Mutating a minibinder against an HNH endonuclease

The target was an HNH endonuclease, modelled with this sequence: MKHKRIMSKKTINEIRSTRCEICGQRTNIEPHHINTRGSGGGDIRENLIQLCTQCHINTHSGQYPTKDDCLNKVAEREGITYDEVYAINRRAMGYEV

The starting minibinder had this sequence: MIELLSRDENDRYISFAYRLEYKGKSYRVMISIDKKTGLIDVILMNEDDYDAILLRQSKTSKESLDEQVARALKEVKEFIDKQ

Computed backbone of the complex, before any changes:
């Protein structure tokens, strides 16, 4: 069964930051999909974190920030719990909660 | 077309961000060199939707830094061509 990924340039633009949400660095800040598009991850606030080049590199290579580190930071940003962020992402990807 | 957008360096890492225009699409290429371990990591990101992958992790060599970066960028183009 195929679930359509949520696509939203509006959401991506809304969450843009001048600083890396993990380390505070100001250069080359681009959105990172915490759940990848290949996994069904979409353009929702709970799946997006703004990262500098090195944090992008590190998270993709299995270093800090880990997926859990990113989800915890997103939970803090959105004012909800980690479990809520996790559940929201699961529902957006088409899984039952 | 390829354009350097930023170069950042600290005691451990040298990192580069490039904009690559190739075959009608725009990409962000992020390259990091870990000075302690000698590992080079390359991320390719599509600027249309910000989908990104870790393309390669390799080791530094006797080549100059500029040559290693140039080789990484050539490999990115080769990867794109295979898609």
């Amino acid at each position: 069964m195929k679930h359509k990924r949520i696509m939203s340039k509006k959401t991506i633009n809304e969450i843009r930051s001048t600083r890396c949400e993990i380390c505070g660095q100001r250069t080359n800040i681009e959105p990172h999909h915490i759940n990848t598009r290949g996994s069904g991850g979409g353009d929702i606030r709970e799946n997006l974190i703004q990262l500098c080049t090195q944090c992008h590199i590190n998270t993709h290579s299995g270093q800090y920030p880990t997926k859990d580190d990113c989800l915890n930071k997103v939970a803090e940003r959105e004012g909800i719990t980690y479990d809520e962020v996790y559940a929201i992402n699961r529902r957006a990807m088409g899984y039952e909660v | 077309m390829i354009e350097l957008l930023s170069r950042d360096e600290n005691d451990r890492y040298i990192s580069f961000a490039y904009r690559l225009e190739y075959k009608g699409k725009s990409y962000r290429v992020m390259i990091s060199i870990d000075k302690k371990t000698g590992l080079i990591d390359v991320i390719l990101m599509n600027e249309d939707d910000y989908d990104a992958i870790l393309l390669r992790q390799s080791k530094t060599s006797k080549e100059s830094l500029d040559e290693q970066v140039a080789r990484a960028l050539k490999e990115v183009k080769e990867f794109i061509d295979k898609q």

None of these binders was made or assayed, so every structure and every effect on binding is a prediction.

The first candidate was Y13L+M30F+M45L+D49E. It came out far behind the starting design in the prediction, leaving that design as the current lead. Originally, binder Tyr13 had rested against target Gln54, binder Met30 against target Thr53 and His56, and binder Met45 against target Glu30, while binder Asp49 only grazed target His33 and Arg37. The mutant could not be placed reliably on the target, so there were no new contacts to show which mutation was responsible.

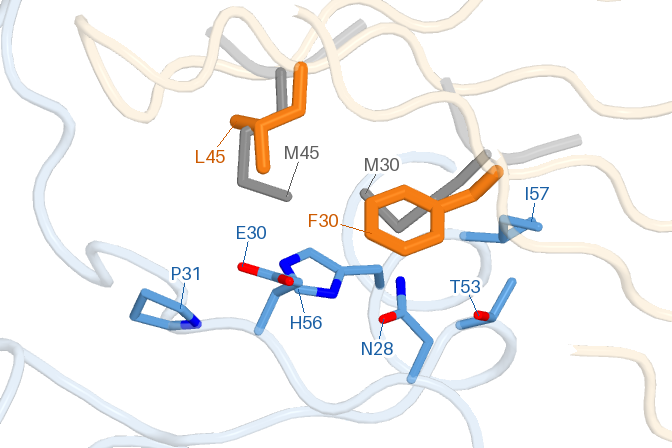
M30F and M45L near target Glu30, Thr53, His56 and Ile57, with old side chains in gray, new ones in orange and target residues in blue. Here and below, any dashes link polar atoms that lie close in one sampled model; the text counts only contacts that most of the models share.

With Y13L+F16W+I43T, predicted binding was much weaker, and the current lead was kept. Binder Ile43, in the fourth strand, had lain against His56, Ile57 and His60 on a target helix, whereas binder Phe16 hardly reached target Thr53. No dependable binding arrangement emerged for the mutant. Threonine may have put a hydroxyl where a nonpolar group fitted better, but its effect could not be separated from those of the other two mutations.

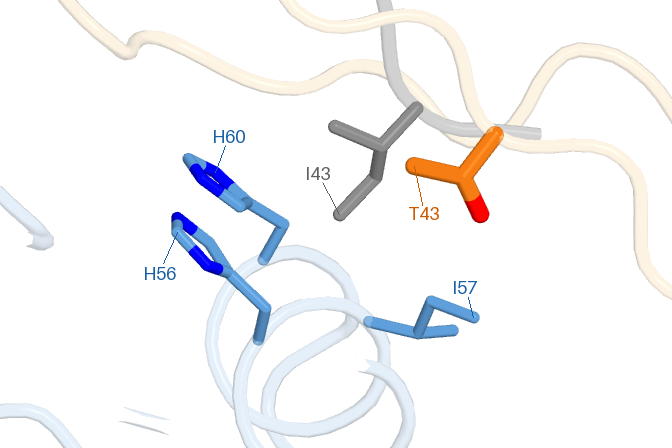
I43T beside target His56, Ile57 and His60.

I43V on its own was expected to enhance affinity, and it became the current lead. Valine keeps the branched, nonpolar character that suits isoleucine to a strand, but is one carbon smaller. Binder Val43 still met target Ile57 and His60 while giving up target His56. Elsewhere, binder Met30 reached target Ile57, and hydrogen bonds formed from binder Ser6 to target Asn28 and from binder Arg12 to target Gln63. Those from binder Asp8 to target Thr27 and from binder Arg28 to target Asn28 disappeared. These scattered changes suggested that the smaller side chain let the sheet settle differently against the helix.

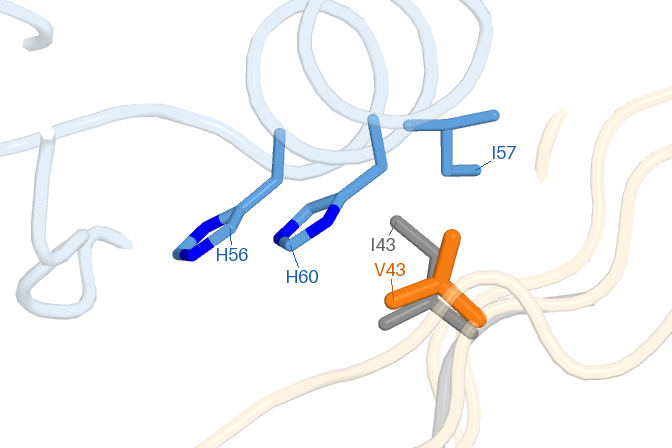
I43V with target His56, Ile57 and His60.

L5H+Y13E+D41G+Y50I sharply reduced predicted binding and was dropped. In the current lead, binder Leu5 only brushed the target, but the other three residues combined packing with hydrogen bonding. Binder Tyr13 engaged target Gln54 and Gln63, binder Asp41 engaged target Ile57 and Ser61, and binder Tyr50 lay against target Ile12 and Pro31 while bonding to target Arg16. Isoleucine has no polar group to supply that bond, and glycine has no side chain. Disturbing so much at once may explain why no trustworthy complex was found.

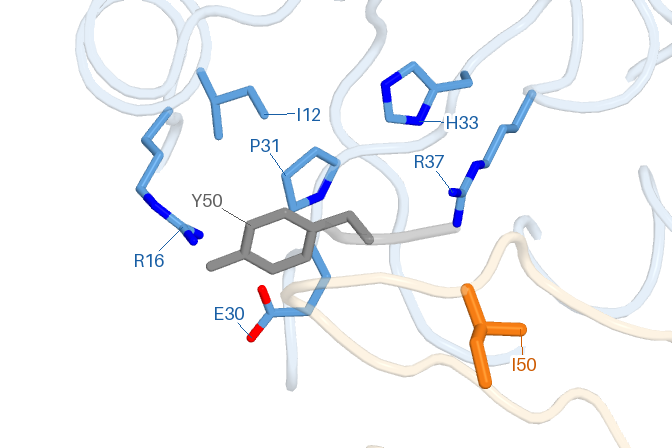
Y50I, laid onto the earlier design's pose, near target Ile12, Arg16 and Pro31.

The candidate Y13N+S32G+A52S came out ahead in the prediction, and all three mutations were carried forward. Binder Asn13 stayed against target Gln54 but lacked the tyrosine's hydrogen bond to target Gln63. Binder Gly32 gave up the serine's bond to target Gln54 and most of its contact with target Ile57. In the fifth strand, however, the hydroxyl of binder Ser52 formed a hydrogen bond with target His60, which alanine had scarcely reached. Binder Ala17 also gained contact with target Thr53, while binder Arg12 lost its bond to target Gln63 and binder Leu54 its packing on target Ser61. The new bond and the reduced bulk may have outweighed the losses, although no mutation was tested alone.

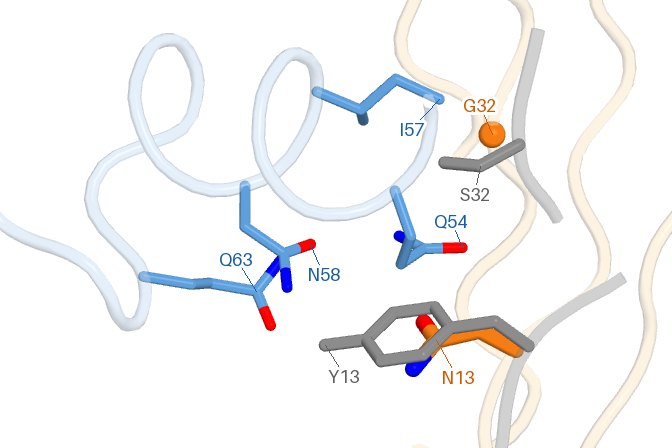
Y13N and S32G near target Gln54, Ile57 and Gln63.

M30Y+D41E+I53P was expected to reduce affinity greatly, so the current lead stood. Binder Met30 had covered target Thr53, His56 and Ile57, binder Asp41 had also met target Ile57, and binder Ile53 had only skimmed target His60. The mutant had no well-defined position on the target. Proline lacks the backbone hydrogen used in strand pairing and may have distorted the fifth strand, though the added hydroxyl at binder position 30 or the longer acid at 41 could also have contributed.

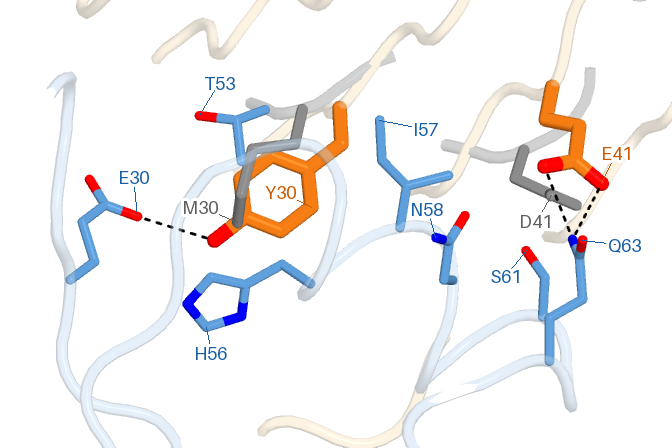
M30Y and D41E facing target Thr53, His56, Ile57 and Ser61.

For S15T+Y50H+D51G, predicted binding was about unchanged, and the mutations were not retained. Binder Thr15 preserved the serine's hydrogen bond to target Gln54 and added contact with target Thr53. Binder His50 lost the tyrosine's contact with target Ile12, but still lay on target Pro31 and bonded to target Arg16. Binder Gly51 largely let go of target Arg37, while binder Asp49 exchanged a backbone hydrogen bond to that arginine for a salt bridge. Another polar ring thus seemed an acceptable substitute for tyrosine, at least in this combination.

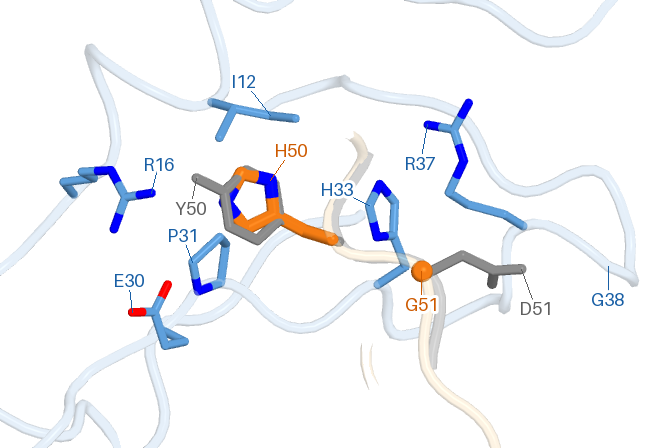
Y50H and D51G among target Ile12, Arg16, Pro31 and Arg37.

N13F+R28Y+G32F fell far behind the current lead in the prediction and was set aside. Binder Arg28, in the third strand, had formed a salt bridge with target Glu30, which a neutral tyrosine cannot reproduce. The phenylalanines also introduced large rings where small residues had faced target Gln54 and Ile57. Lost charge pairing and crowding were both plausible causes, but modelling gave no reliable complex in which to examine them.

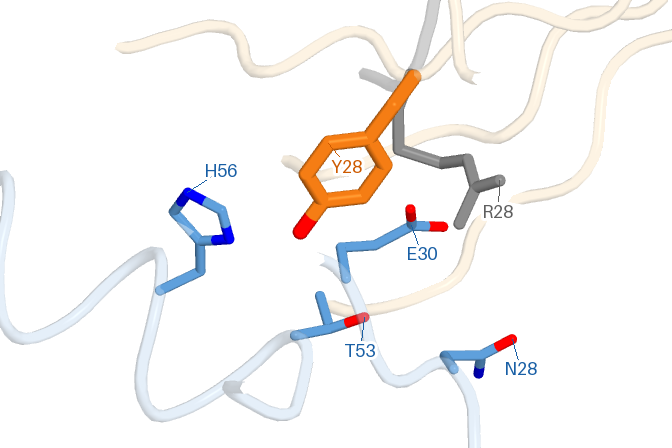
R28Y near target Asn28, Glu30, Thr53 and His56.

Predicted binding was much weaker for S6T+V43L+Y50Q+Q57T, which was also discarded. Binder Thr6 lost the serine's hydrogen bond to target Asn28, and binder Thr57 lost a marginal contact with target Ser61. Binder Gln50 remained against target Ile12 and Pro31 and made a backbone hydrogen bond with target His33, but no longer bonded to target Arg16. Binder Leu43 reached target His56, as the original isoleucine had, and binder Ala17 and Arg28 picked up interactions with target Asn28. The new contacts apparently did not compensate for the missing bonds or the renewed bulk at binder position 43.

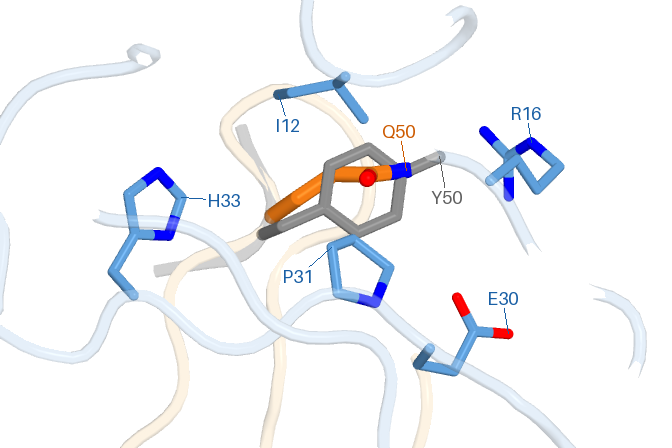
Y50Q with target Ile12, Arg16, Pro31 and His33.

The single mutation S15A left predicted binding essentially level, and the current lead stayed. Binder Ser15, in the second strand, had hydrogen-bonded to target Gln54, whereas alanine simply rested against it. That bond therefore appeared dispensable. A hydrogen bond can bring little net benefit when both partners must give up bonds to water to form it.

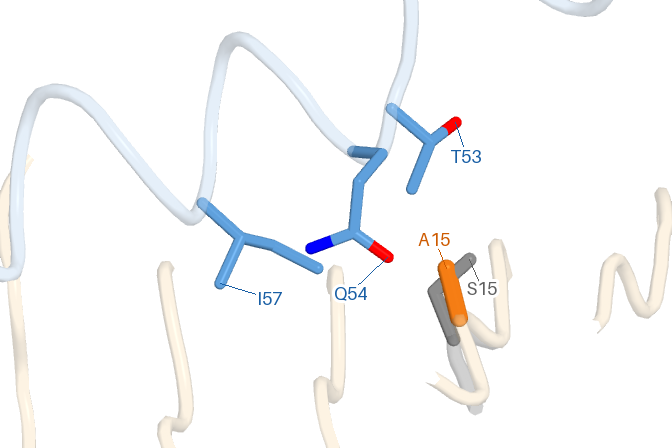
S15A beside target Thr53, Gln54 and Ile57.

S6A+R28P+D34E+I53A brought a large drop in predicted affinity and was not adopted. Binder Ala6 lost the hydrogen bond to target Asn28, and binder Pro28 lost both the salt bridge and the packing with target Glu30. Binder positions 34 and 53 gave up only faint contacts. In return, binder Asp8 bonded to target Gln25, and binder Ala17 and Met45 met target Asn28 and His56, respectively. R28P was the likeliest cause, since it removed a charge pair and put proline in a strand, but it was not tried separately.

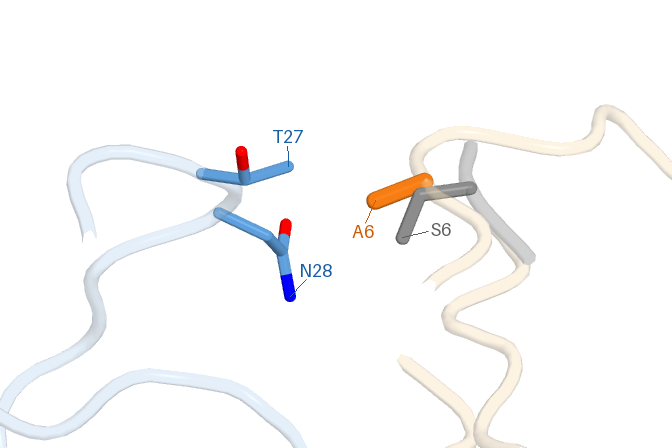
S6A next to target Thr27 and Asn28.

D51E came out about even in the prediction and did not replace the current lead. Binder Glu51 kept the aspartate's negative charge and its contact with target Arg37, and added a hydrogen bond to that residue's backbone. Meanwhile, binder Asp49 traded its backbone hydrogen bond with the same arginine for a salt bridge. The longer side chain seemed to rearrange this polar cluster with little net effect.

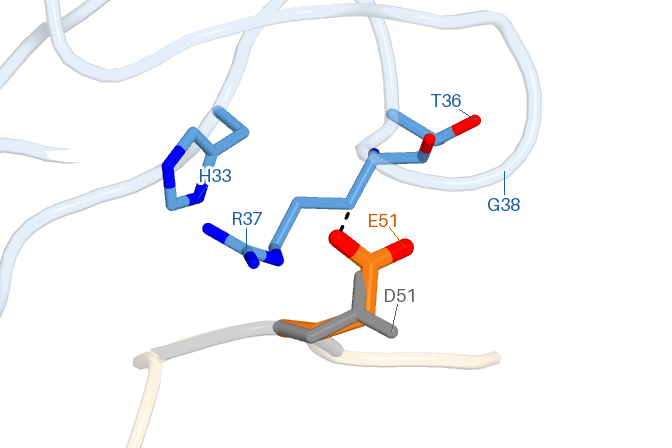
D51E near target His33, Thr36, Arg37 and Gly38.

With D8V+M30F+D41K+I53A, predicted binding was stronger, and this candidate became the current lead. Binder Phe30 covered target Thr53, His56 and Ile57 as methionine had, but with a broader, more rigid surface. Binder Lys41 kept the aspartate's contact with target Ile57, lay along target Ser61, and hydrogen-bonded to target Ser61 and Gln63. Lysine suits such a site because its hydrocarbon stem can pack while its amino tip reaches polar partners. Binder Val8 and Ala53 stayed at the fringe of the interface.

Other residues adjusted too. Binder Ala17 met target Asn28, binder Met45 met target His56, and binder Asp49 gained a salt bridge with target Arg37, while binder Arg28 lost its packing against target Glu30 but kept the charge pair. The contacts pointed to M30F and D41K without isolating either. M30F had also been in the first candidate, a reminder that a poor result for a combination need not rule out each of its mutations.

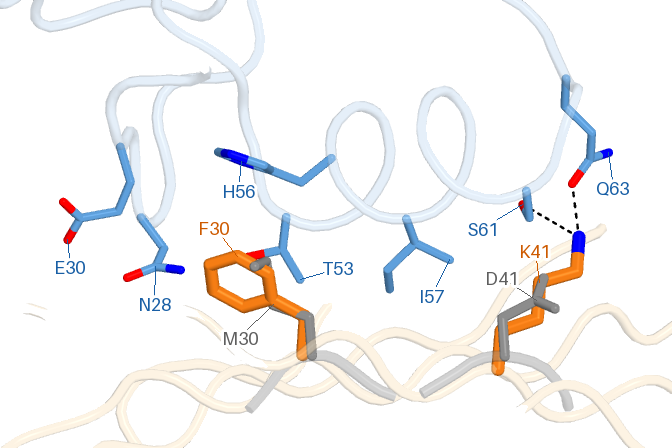
M30F and D41K facing target Thr53, His56, Ile57, Ser61 and Gln63.

N10S made no appreciable difference to predicted binding and was left out. Binder position 10 lay in a loop, where neither asparagine nor serine made lasting contact with the target.

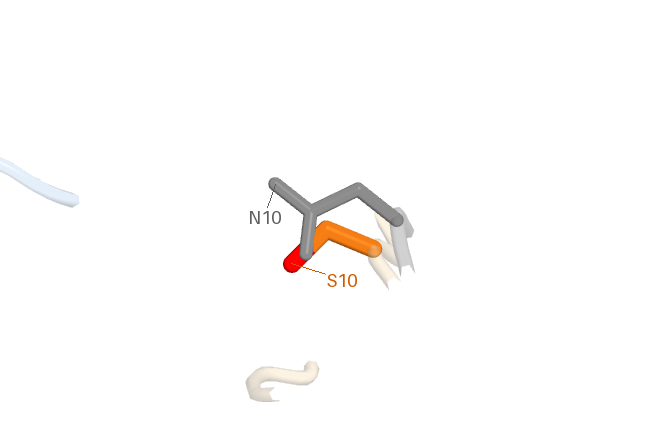
N10S, with no target residue near enough to be drawn.

The candidate V8H+F30W+K41E+Y50I was expected to reduce affinity severely, and the current lead was retained. No credible bound arrangement was obtained. Binder Val8 had been peripheral, but the other mutations enlarged the ring facing the target helix, reversed the charge of the residue bonding to target Ser61 and Gln63, and removed the side chain bonding to target Arg16. Any of these could have mattered.

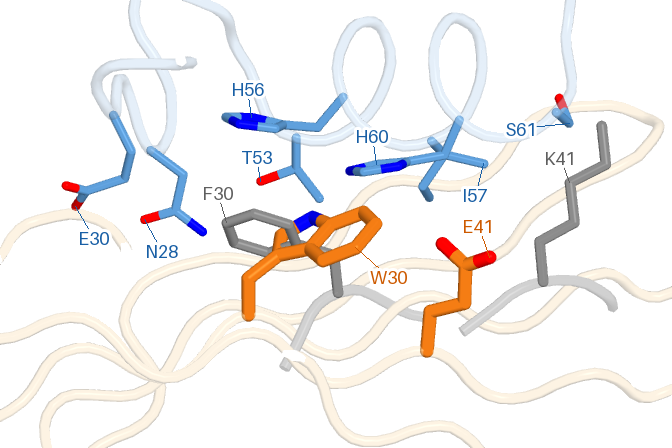
F30W and K41E near target Thr53, His56, Ile57 and Ser61.

After D48E, predicted affinity was much the same, so the aspartate was kept. This binder loop residue only grazed target Lys9 in either form. Although the charges were complementary, the extra length of glutamate produced no salt bridge.

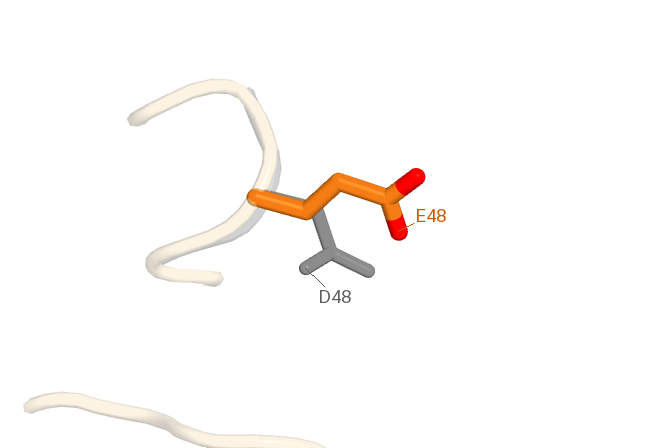
D48E, with no target residue close enough to appear.

F30W+K41H+Y50L+Q57N came out far behind in the prediction and was not carried forward. Binder Trp30 kept the phenylalanine's contacts and extended to target Glu30. Binder His41 still lay against target Ile57 and Ser61 but lost the hydrogen bonds to target Ser61 and Gln63. Likewise, binder Leu50 stayed on target Ile12 and Pro31 without bonding to target Arg16, and binder Asn57 lost a faint contact with target Ser61. The interactions that binder Ala17, Met45 and Asp49 had gained in the current lead also vanished. Packing at the main mutated sites thus survived while their hydrogen bonds did not, suggesting that filling the space was insufficient, although the bulky tryptophan may also have shifted the fit.

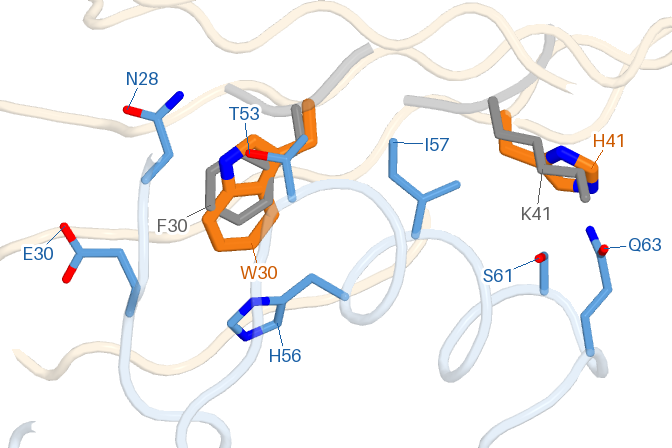
F30W and K41H with target Glu30, His56, Ile57, Ser61 and Gln63.

The best design overall carried D8V+Y13N+M30F+S32G+D41K+I43V+A52S+I53A. Its predicted binding was far stronger than that of the starting design, and its modelled interface was well defined. Its sequence was: MIELLSRVENDRNISFAYRLEYKGKSYRVFIGIDKKTGLIKVVLMNEDDYDSALLRQSKTSKESLDEQVARALKEVKEFIDKQ

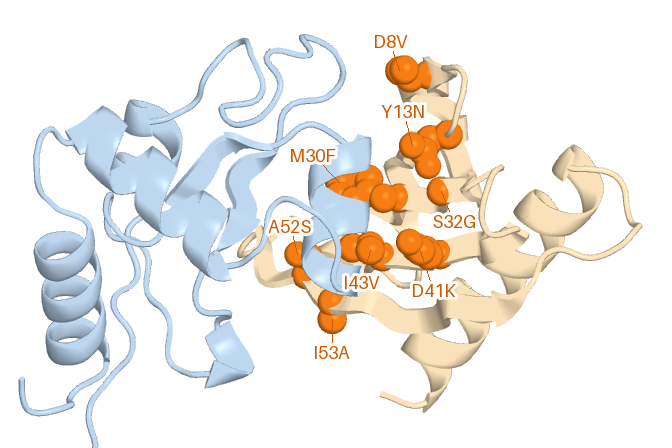
The whole final complex, with the target in pale blue, the binder in pale orange and side chains that differ from the start as orange spheres.

Taken together, the predictions favored a binder sheet fitted closely to the target helix running through Thr53, His56, Ile57 and His60. The best design covered it with nonpolar side chains of moderate size, namely Phe30, Val43, Met45 and Leu54. Of all the retained mutations, only I43V improved predicted binding in isolation. Small residues at binder positions 13 and 32 accompanied another predicted gain, suggesting that room should be left near target Gln54 and Ile57.

Around that patch, the predictions favored matched polar partners: binder Arg28 for target Glu30, binder Lys41 for target Ser61 and Gln63, binder Ser52 for target His60, and binder Asp49 for target Arg37. Binder position 50 appeared to need a ring able both to lie on target Pro31 and to hydrogen-bond with target Arg16, as tyrosine and histidine did. The changes tried at binder positions 10, 15, 48 and 51 mattered little.

The choices to avoid were inferred from combined mutations and were therefore less certain. On the binder, the predictions disfavored candidates that put proline in a strand, replaced Arg28, placed tyrosine or tryptophan at 30, put phenylalanines at 13 and 32, used glycine, glutamate or histidine at 41, used threonine or leucine at 43, or left position 50 without its bond to target Arg16.